# Substitutions in a minibinder against an SRCR domain-containing protein

An arginine near the end of the target chain stood out in this binding site, offering a positive charge, a long side chain to lie against and a backbone open to hydrogen bonding. The target was an SRCR domain-containing protein from Pseudomonadota, possibly a single domain of it, and its partner was an 87-residue minibinder.

Target sequence: MPGALMHLGAAVTCAHGGPATPTSPYSRVTLSGRAVVTVAGSYTVAYCNLPSAAAALRCVAGQWLSGTTRVFAGGRALALDTSLSLCVPNGAPLVVLDCQTRVSAV

Starting binder: GFTIRLKKKKDGYIFSIIGKDFTLTLDIEPGDYFSLQGFKLTKKEAEELYDKLKKKFPNIDMRIEYNDKDDSANLFIDITVESFKNQ

Modelled complex:
């Protein structure tokens, strides 16, 4: 599936509005100085908005489950804004709210 | 326009495309493969970038797809370490 390359500084949340930040951006590819994110790269999710009755299920981390099939850097596929994703513990996806639009891949 | 930078390193290259409002930088080593396409290039920008890259790097595999509905084009670029051999 084609998509825009994901990167540090893109606006990403869990499905419950919690801001998500990459923990290990991959600097061998940069987009205006912002490192990309690989499929194996994880996100920390903060302030997941699930109510206190469901607090044990709030998103605390996420990752991309799919990525590029025609881009590999150091043996790693890169994440796309169209990639499948999963947050833990509740299983919700990551949501891309804003991302660079200049460079895409498959 | 665009500025193209290539720096040779021990086992590969650092390659940059520097535009007015964006920069792409790839740290390329053997075994890496980058099949990339741009969004939101104008037809003029895509042709300028194609011409500059092809002149400097004849072995780069590139093509342009034009959008029939507006003044845009996608430049597709396939890059490995072989793209820059004999520079």
């Amino acid at each position: 599936m084609p998509g825009a390359l994901m990167h540090l500084g893109a606006a990403v949340t869990c499905a419950h509005g919690g801001p998500a930040t990459p923990t290990s951006p991959y600097s061998r590819v940069t987009l205006s100085g912002r490192a990309v994110v690989t499929v194996a790269g994880s996100y920390t999710v903060a302030y997941c908005n699930l109510p206190s009755a469901a607090a044990a299920l709030r998103c605390v981390a996420g990752q991309w489950l799919s990525g590029t099939t025609r881009v590999f850097a150091g043996g790693r596929a890169l994440a796309l804004d169209t990639s499948l994703s999963l947050c833990v513990p509740n299983g919700a996806p990551l949501v891309v709210l804003d991302c660079q639009t200049r460079v895409s891949a498959v | 326009g665009f500025t193209i930078r290539l720096k040779k390193k021990k086992d590969g290259y650092i390659f940059s495309i520097i535009g007015k409002d964006f920069t792409l930088t790839l740290d390329i080593e053997p075994g890496d493969y980058f099949s990339l396409q741009g969004f939101k290039l104008t037809k003029k920008e895509a042709e300028e970038l194609y011409d500059k890259l092809k002149k400097k790097f004849p072995n780069i595999d590139m093509r342009i797809e034009y959008n029939d509905k507006d003044d845009s084009a996608n430049l597709f670029i396939d890059i490995t370490v072989e793209s820059f051999k004999n520079q």

All structures, and all gains, losses and neutral effects, were computational estimates rather than measurements.

That arginine, target R102, initially met binder D21, F22, F39 and K40. The binder's third strand paired with the target backbone at R28, T30 and S32, while its fourth paired with R70 and S104 and laid nonpolar side chains against V29, V71, A73 and V103. Each candidate was made from the best design so far, called the template.

## Candidate 1: Q37E

With Q37E applied, predicted binding to the target was greatly reduced. Binder Q37, in the fourth strand, had rested against target S104 and paired with its backbone. Glutamate is similar in size but negatively charged. The variant could not be placed reliably on the target, so no new contacts were available to explain the loss, and the starting design remained the template.

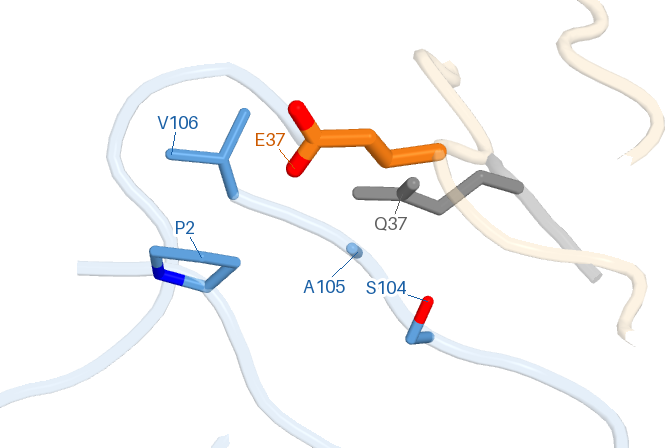
Q37E, with the old side chain in gray, the new one in orange, and target P2, S104, A105 and V106 in blue. In every panel, a dashed line is a polar contact in that particular model; the text goes by what most predictions agree on, which may be fewer bonds.

## Candidate 2: L41T

Computed binding strength for the L41T variant was higher than for the template. This loop position only grazed target R102, whether it held leucine or the smaller, polar threonine. Nearby, binder G38 gained a backbone pairing with target S104, while binder Q37 gave up some contact with S104 and settled against A105. The benefit may therefore have come indirectly, through a shift in the adjoining strand. L41T was carried forward.

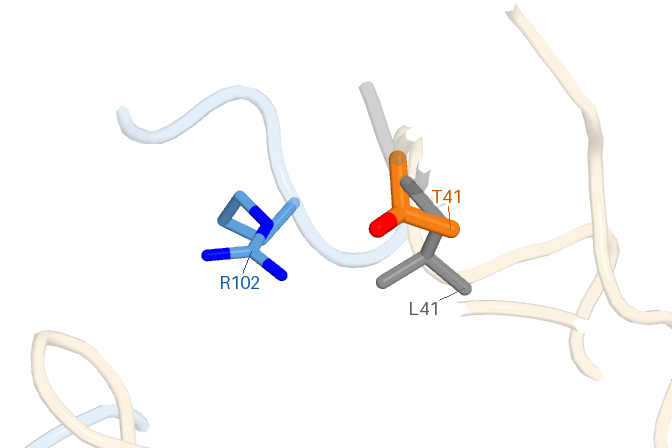
L41T, shown with target R102.

## Candidate 3: Q37E

With Q37E, now on the L41T template, the binder was predicted to hold the target less firmly. Like glutamine, E37 paired with the backbone of target S104 and lay against A105 and V106. It also touched P2 and made further contact with S104, so the contacts did not explain the decline. A charge may be poorly accommodated here, which would fit the loss in both backgrounds. Q37 was retained.

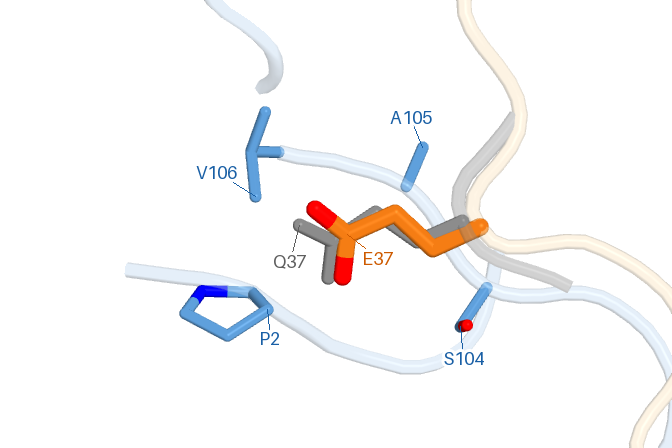
Q37E, shown with target P2, S104, A105 and V106.

## Candidate 4: G38H

G38H was instructive because it greatly improved modelled binding. In the fourth strand, glycine had paired with the backbone of target S104, whereas histidine hydrogen-bonded to target R102. Binder F39 came to rest on S104, although binder Q37 left A105 and V106, and binder K40 lost its backbone pairing with R102.

An uncharged histidine can accept a hydrogen bond from arginine, and replacing glycine also restricts a flexible backbone. Either effect could have outweighed the lost contacts. The template became L41T+G38H.

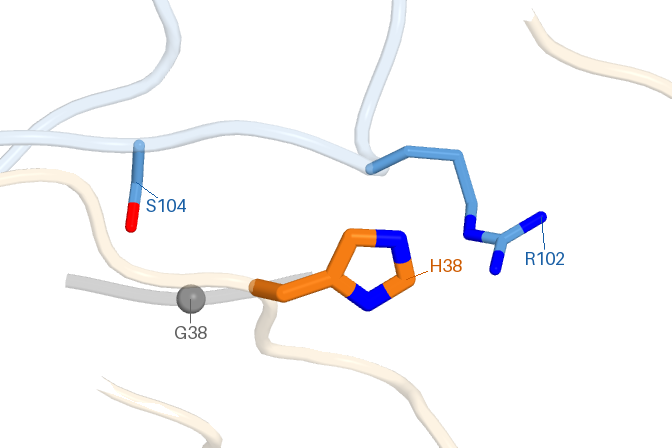
G38H, shown with target R102 and S104.

## Candidate 5: D21H

With D21H in place, the binder was predicted to fall far short of the template. Binder D21 had reached from a loop to form a salt bridge with target R102, but histidine merely brushed target S32. Being mostly neutral, it probably could not replace the charge attraction. The substitution was dropped.

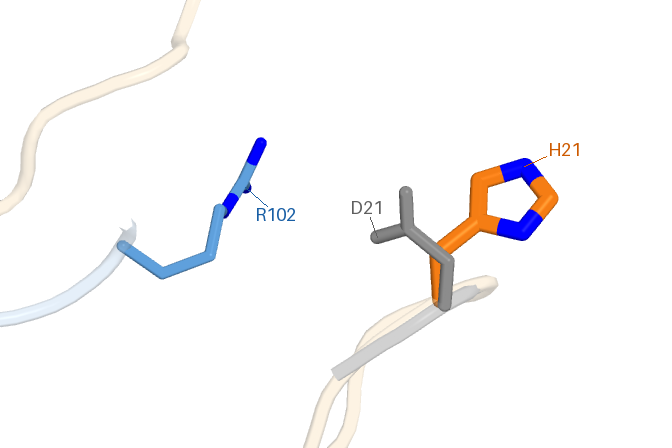
D21H, shown with target R102.

## Candidate 6: F39R

When F39R was put into the binder, predicted affinity fell sharply. Arginine preserved this loop residue's contact with target S104 and added a backbone pairing with R102, so the contacts alone did not account for the fall. A positive charge near R102 may have been costly, as may the loss of an aromatic ring supporting the loop. F39 stayed.

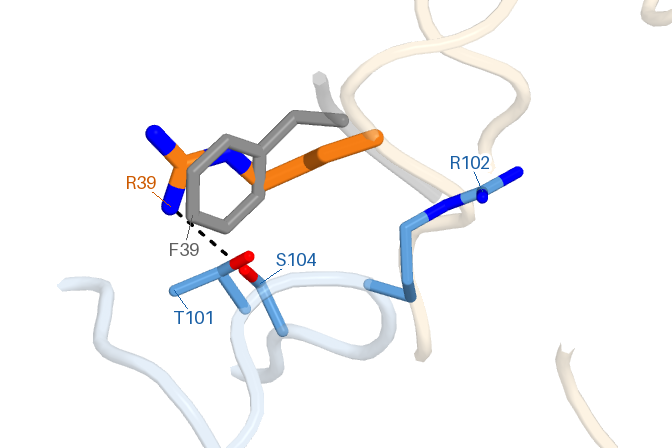
F39R, shown with target T101, R102 and S104.

## Candidate 7: D21L

With D21L applied, binding was expected to be much weaker. Leucine resembles aspartate in shape but has no charge, and the salt bridge to target R102 gave way to a glancing contact with S32. Together with D21H, this suggested that position 21 contributed mainly through its negative charge. The template was unchanged.

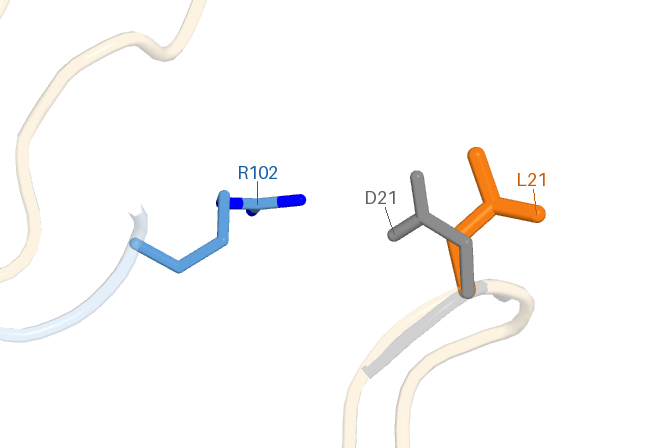
D21L, shown with target R102.

## Candidate 8: D27L

Modelled binding strength for the D27L variant was far below the template's. In the third strand, leucine still lay against target R28 and paired with its backbone, but could not form aspartate's salt bridge. Binder L36 and F39 also lost contact with target V103 and S104, respectively.

Binder Q37 regained target A105, and binder K9 no longer sat near the like-charged R28, but these changes apparently did not compensate. D27 was kept.

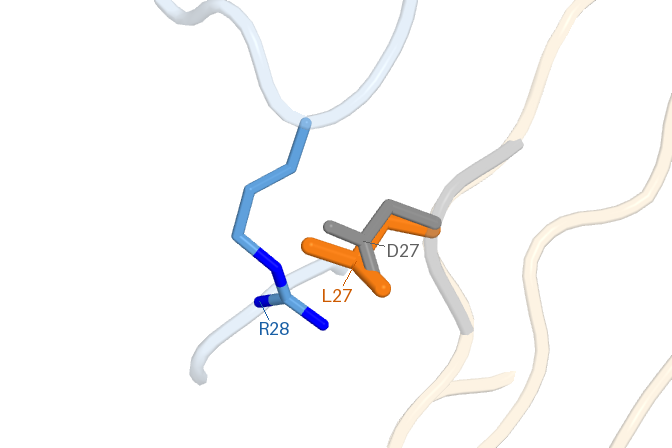
D27L, shown with target R28.

## Candidate 9: F34A

With F34A, the binder was predicted to hold the target far less firmly. Binder F34 had projected from the fourth strand onto target V29, V71 and A73. The alanine variant gave no dependable model of the complex, plausibly because a methyl group could not cover this hydrophobic patch. It was set aside.

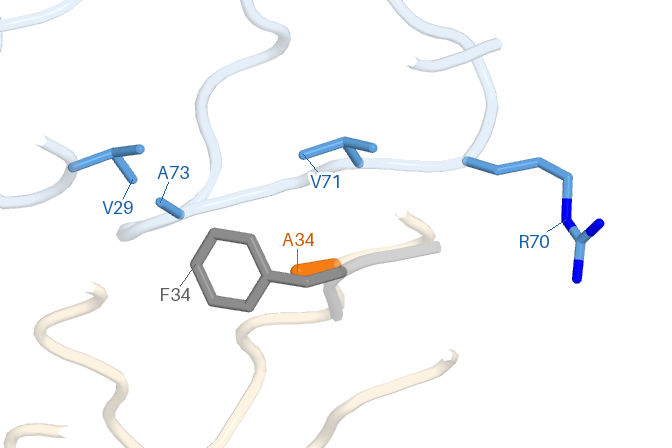
F34A, shown with target V29, R70, V71 and A73.

## Candidate 10: F22R

F22R was informative because it severely impaired computed binding. In the template, this loop phenylalanine nestled among target L31, Q100, R102 and V103. With arginine, the binder's placement became uncertain. A positive charge would probably suit neither the nonpolar L31 and V103 nor the positive R102. F22 was retained.

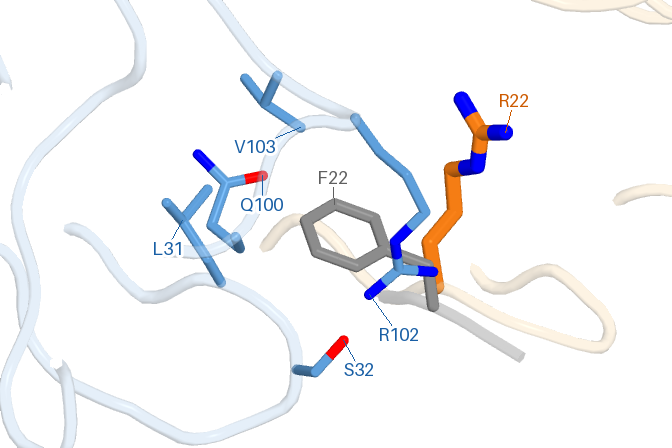
F22R, shown with target L31, S32, Q100, R102 and V103.

## Candidate 11: Y33T

With Y33T in place, the binder was expected to underperform the template by a wide margin. Binder Y33, just before the fourth strand, had lain against target R70 and paired with the backbone of F72. Threonine kept the pairing and added hydrogen bonds to the backbones of both residues, but no longer lay against R70. That lost surface contact seemed to matter more than the new bonds, and Y33 stayed.

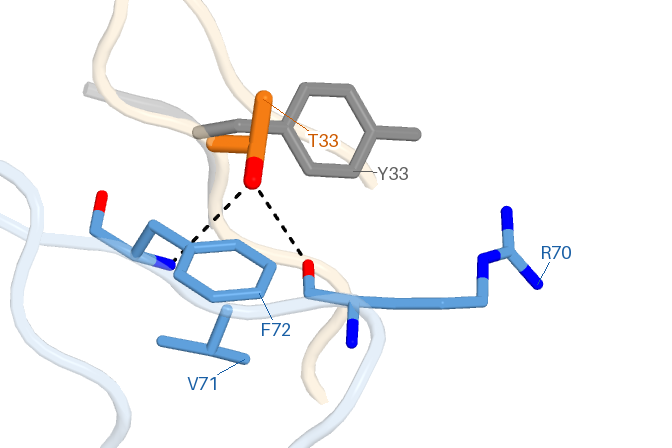
Y33T, shown with target R70, V71 and F72.

## Candidate 12: E45R

When E45R was introduced, computed affinity dropped steeply. Binder E45, in the first helix, had formed a salt bridge with target R102. Arginine put a positive charge beside R102 instead, and turning attraction into repulsion was the likely cause of the drop. Binder K9 also moved clear of target R28, evidently to little benefit. E45 was kept.

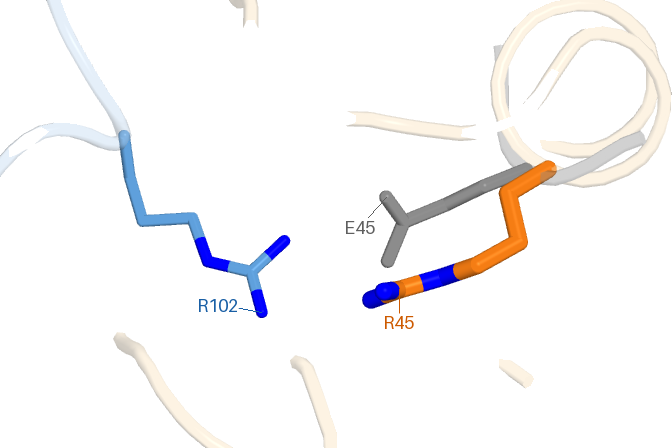
E45R, shown with target R102.

## Candidate 13: F34M

With F34M applied, predicted binding was greatly reduced. Methionine still reached target V29 and V71 but missed A73, which phenylalanine had also covered. Considered alongside F34A, this implied that hydrophobicity alone was insufficient, and that the patch suited a broad, rigid ring better than a flexible chain. The template kept F34.

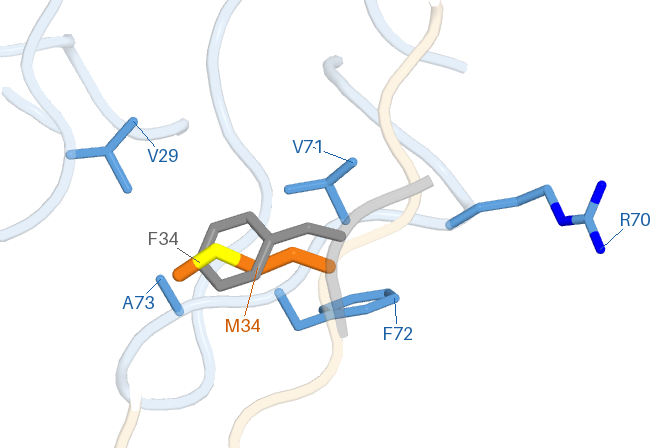
F34M, shown with target V29, R70, V71, F72 and A73.

## Candidate 14: D32S

Predicted binding strength for the D32S variant was much lower than for the template. From its loop, binder D32 had rested on target A73 and hydrogen-bonded to the backbone of G74. Serine only skimmed F72, A73 and G74, and binder E29 stopped leaning on target R28. Although polar, serine was probably too short to secure the loop, and it was not adopted.

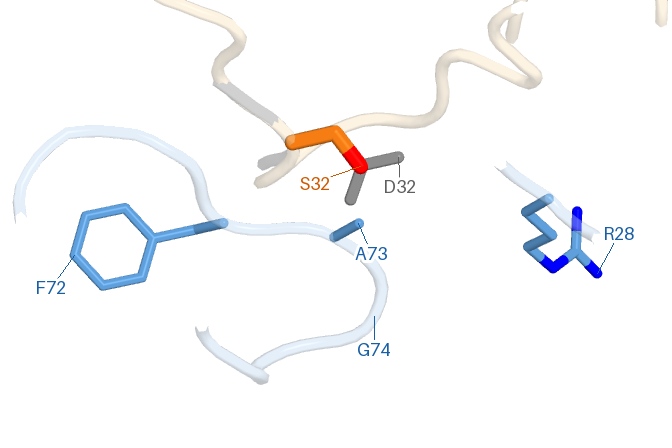
D32S, shown with target R28, F72, A73 and G74.

## Candidate 15: L24F

With L24F, the modelled binder held the target much less firmly. Binder L24, in the third strand, had scarcely reached target T30 and L31. Phenylalanine made fuller contact with L31, but binder L26 parted from target V29 and binder K40 from target T101. The larger ring may have disturbed the surrounding fit. L24 remained.

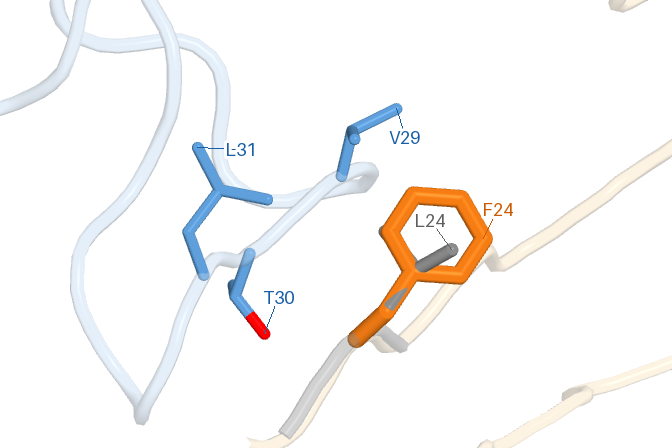
L24F, shown with target V29, T30 and L31.

## Candidate 16: F34E

F34E deserved attention because it strongly impaired predicted binding. As with alanine, no trustworthy arrangement of the complex emerged. Replacing the ring with glutamate would bring a charge against nonpolar target V29, V71 and A73, probably with little to repay its removal from water. The substitution was discarded.

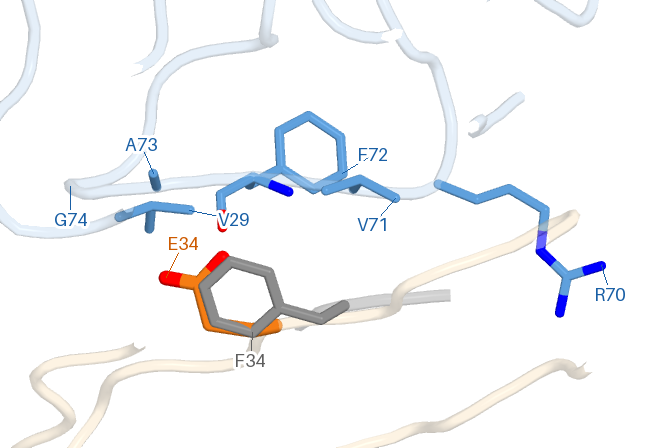
F34E, shown with target V29, R70, V71, F72, A73 and G74.

## Candidate 17: Y33M

With Y33M in place, the binder was predicted to roughly match the template. Methionine preserved the contact with target R70 and the backbone pairing with F72, and also rested against F72. Set beside Y33T, this suggested that position 33 needed enough length to lie along R70, but not necessarily a ring. With no clear gain, the template kept tyrosine.

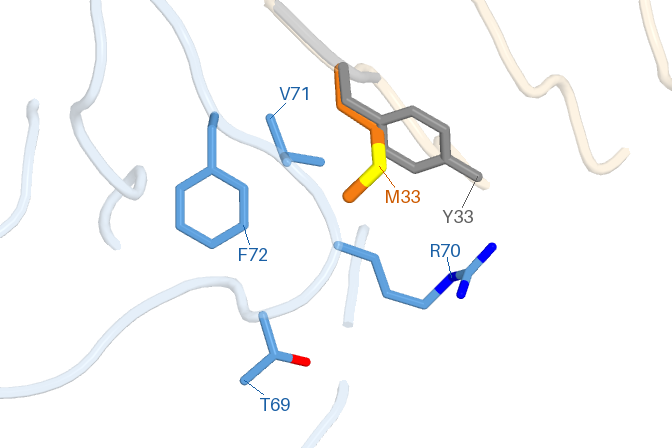
Y33M, shown with target T69, R70, V71 and F72.

## The resulting design

The best design was L41T+G38H. It was predicted to bind far better than the starting design, and its interface was modelled with confidence.

Final binder: GFTIRLKKKKDGYIFSIIGKDFTLTLDIEPGDYFSLQHFKTTKKEAEELYDKLKKKFPNIDMRIEYNDKDDSANLFIDITVESFKNQ

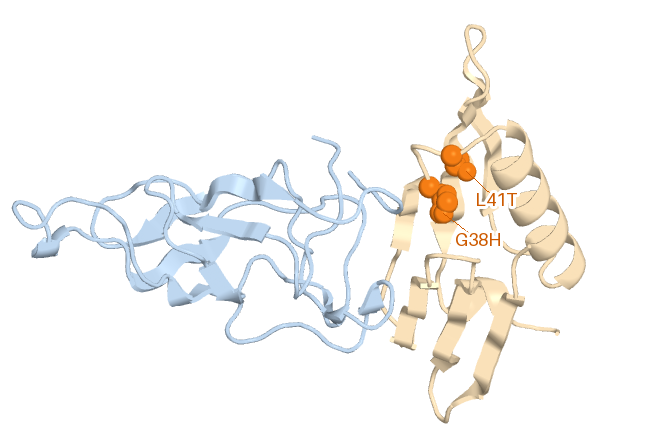
The whole final complex, with the target in pale blue, the binder in pale orange and the side chains of L41T+G38H as orange spheres.

## What this target wants from a binder

The predictions favored a binder that paired its third and fourth strands with the target backbone and placed acidic side chains beside the target's arginines. Binder D21 and E45 met target R102, and binder D27 met R28. Binder E29 and D78 also formed salt bridges, with R28 and R70 respectively, but were not varied.

For nonpolar contact, the predictions favored phenylalanine at binder position 34, over target V29, V71 and A73, and at position 22, beside L31 and V103. Position 33 accepted either tyrosine or methionine along target R70. The preferred polar residues in the binder were H38, bonded to target R102, D32, bonded to the backbone of target G74, and T41, whose benefit appeared indirect.

The predictions argued against removing the tested acids, adding positive charge near target R102, or shrinking the side chains at binder positions 33 and 34 so that they lost contact. They also disfavored glutamate at 34 or 37 and a bulky ring at 24. Several weaker candidates gained contacts, so each new interaction had to be weighed against what it displaced.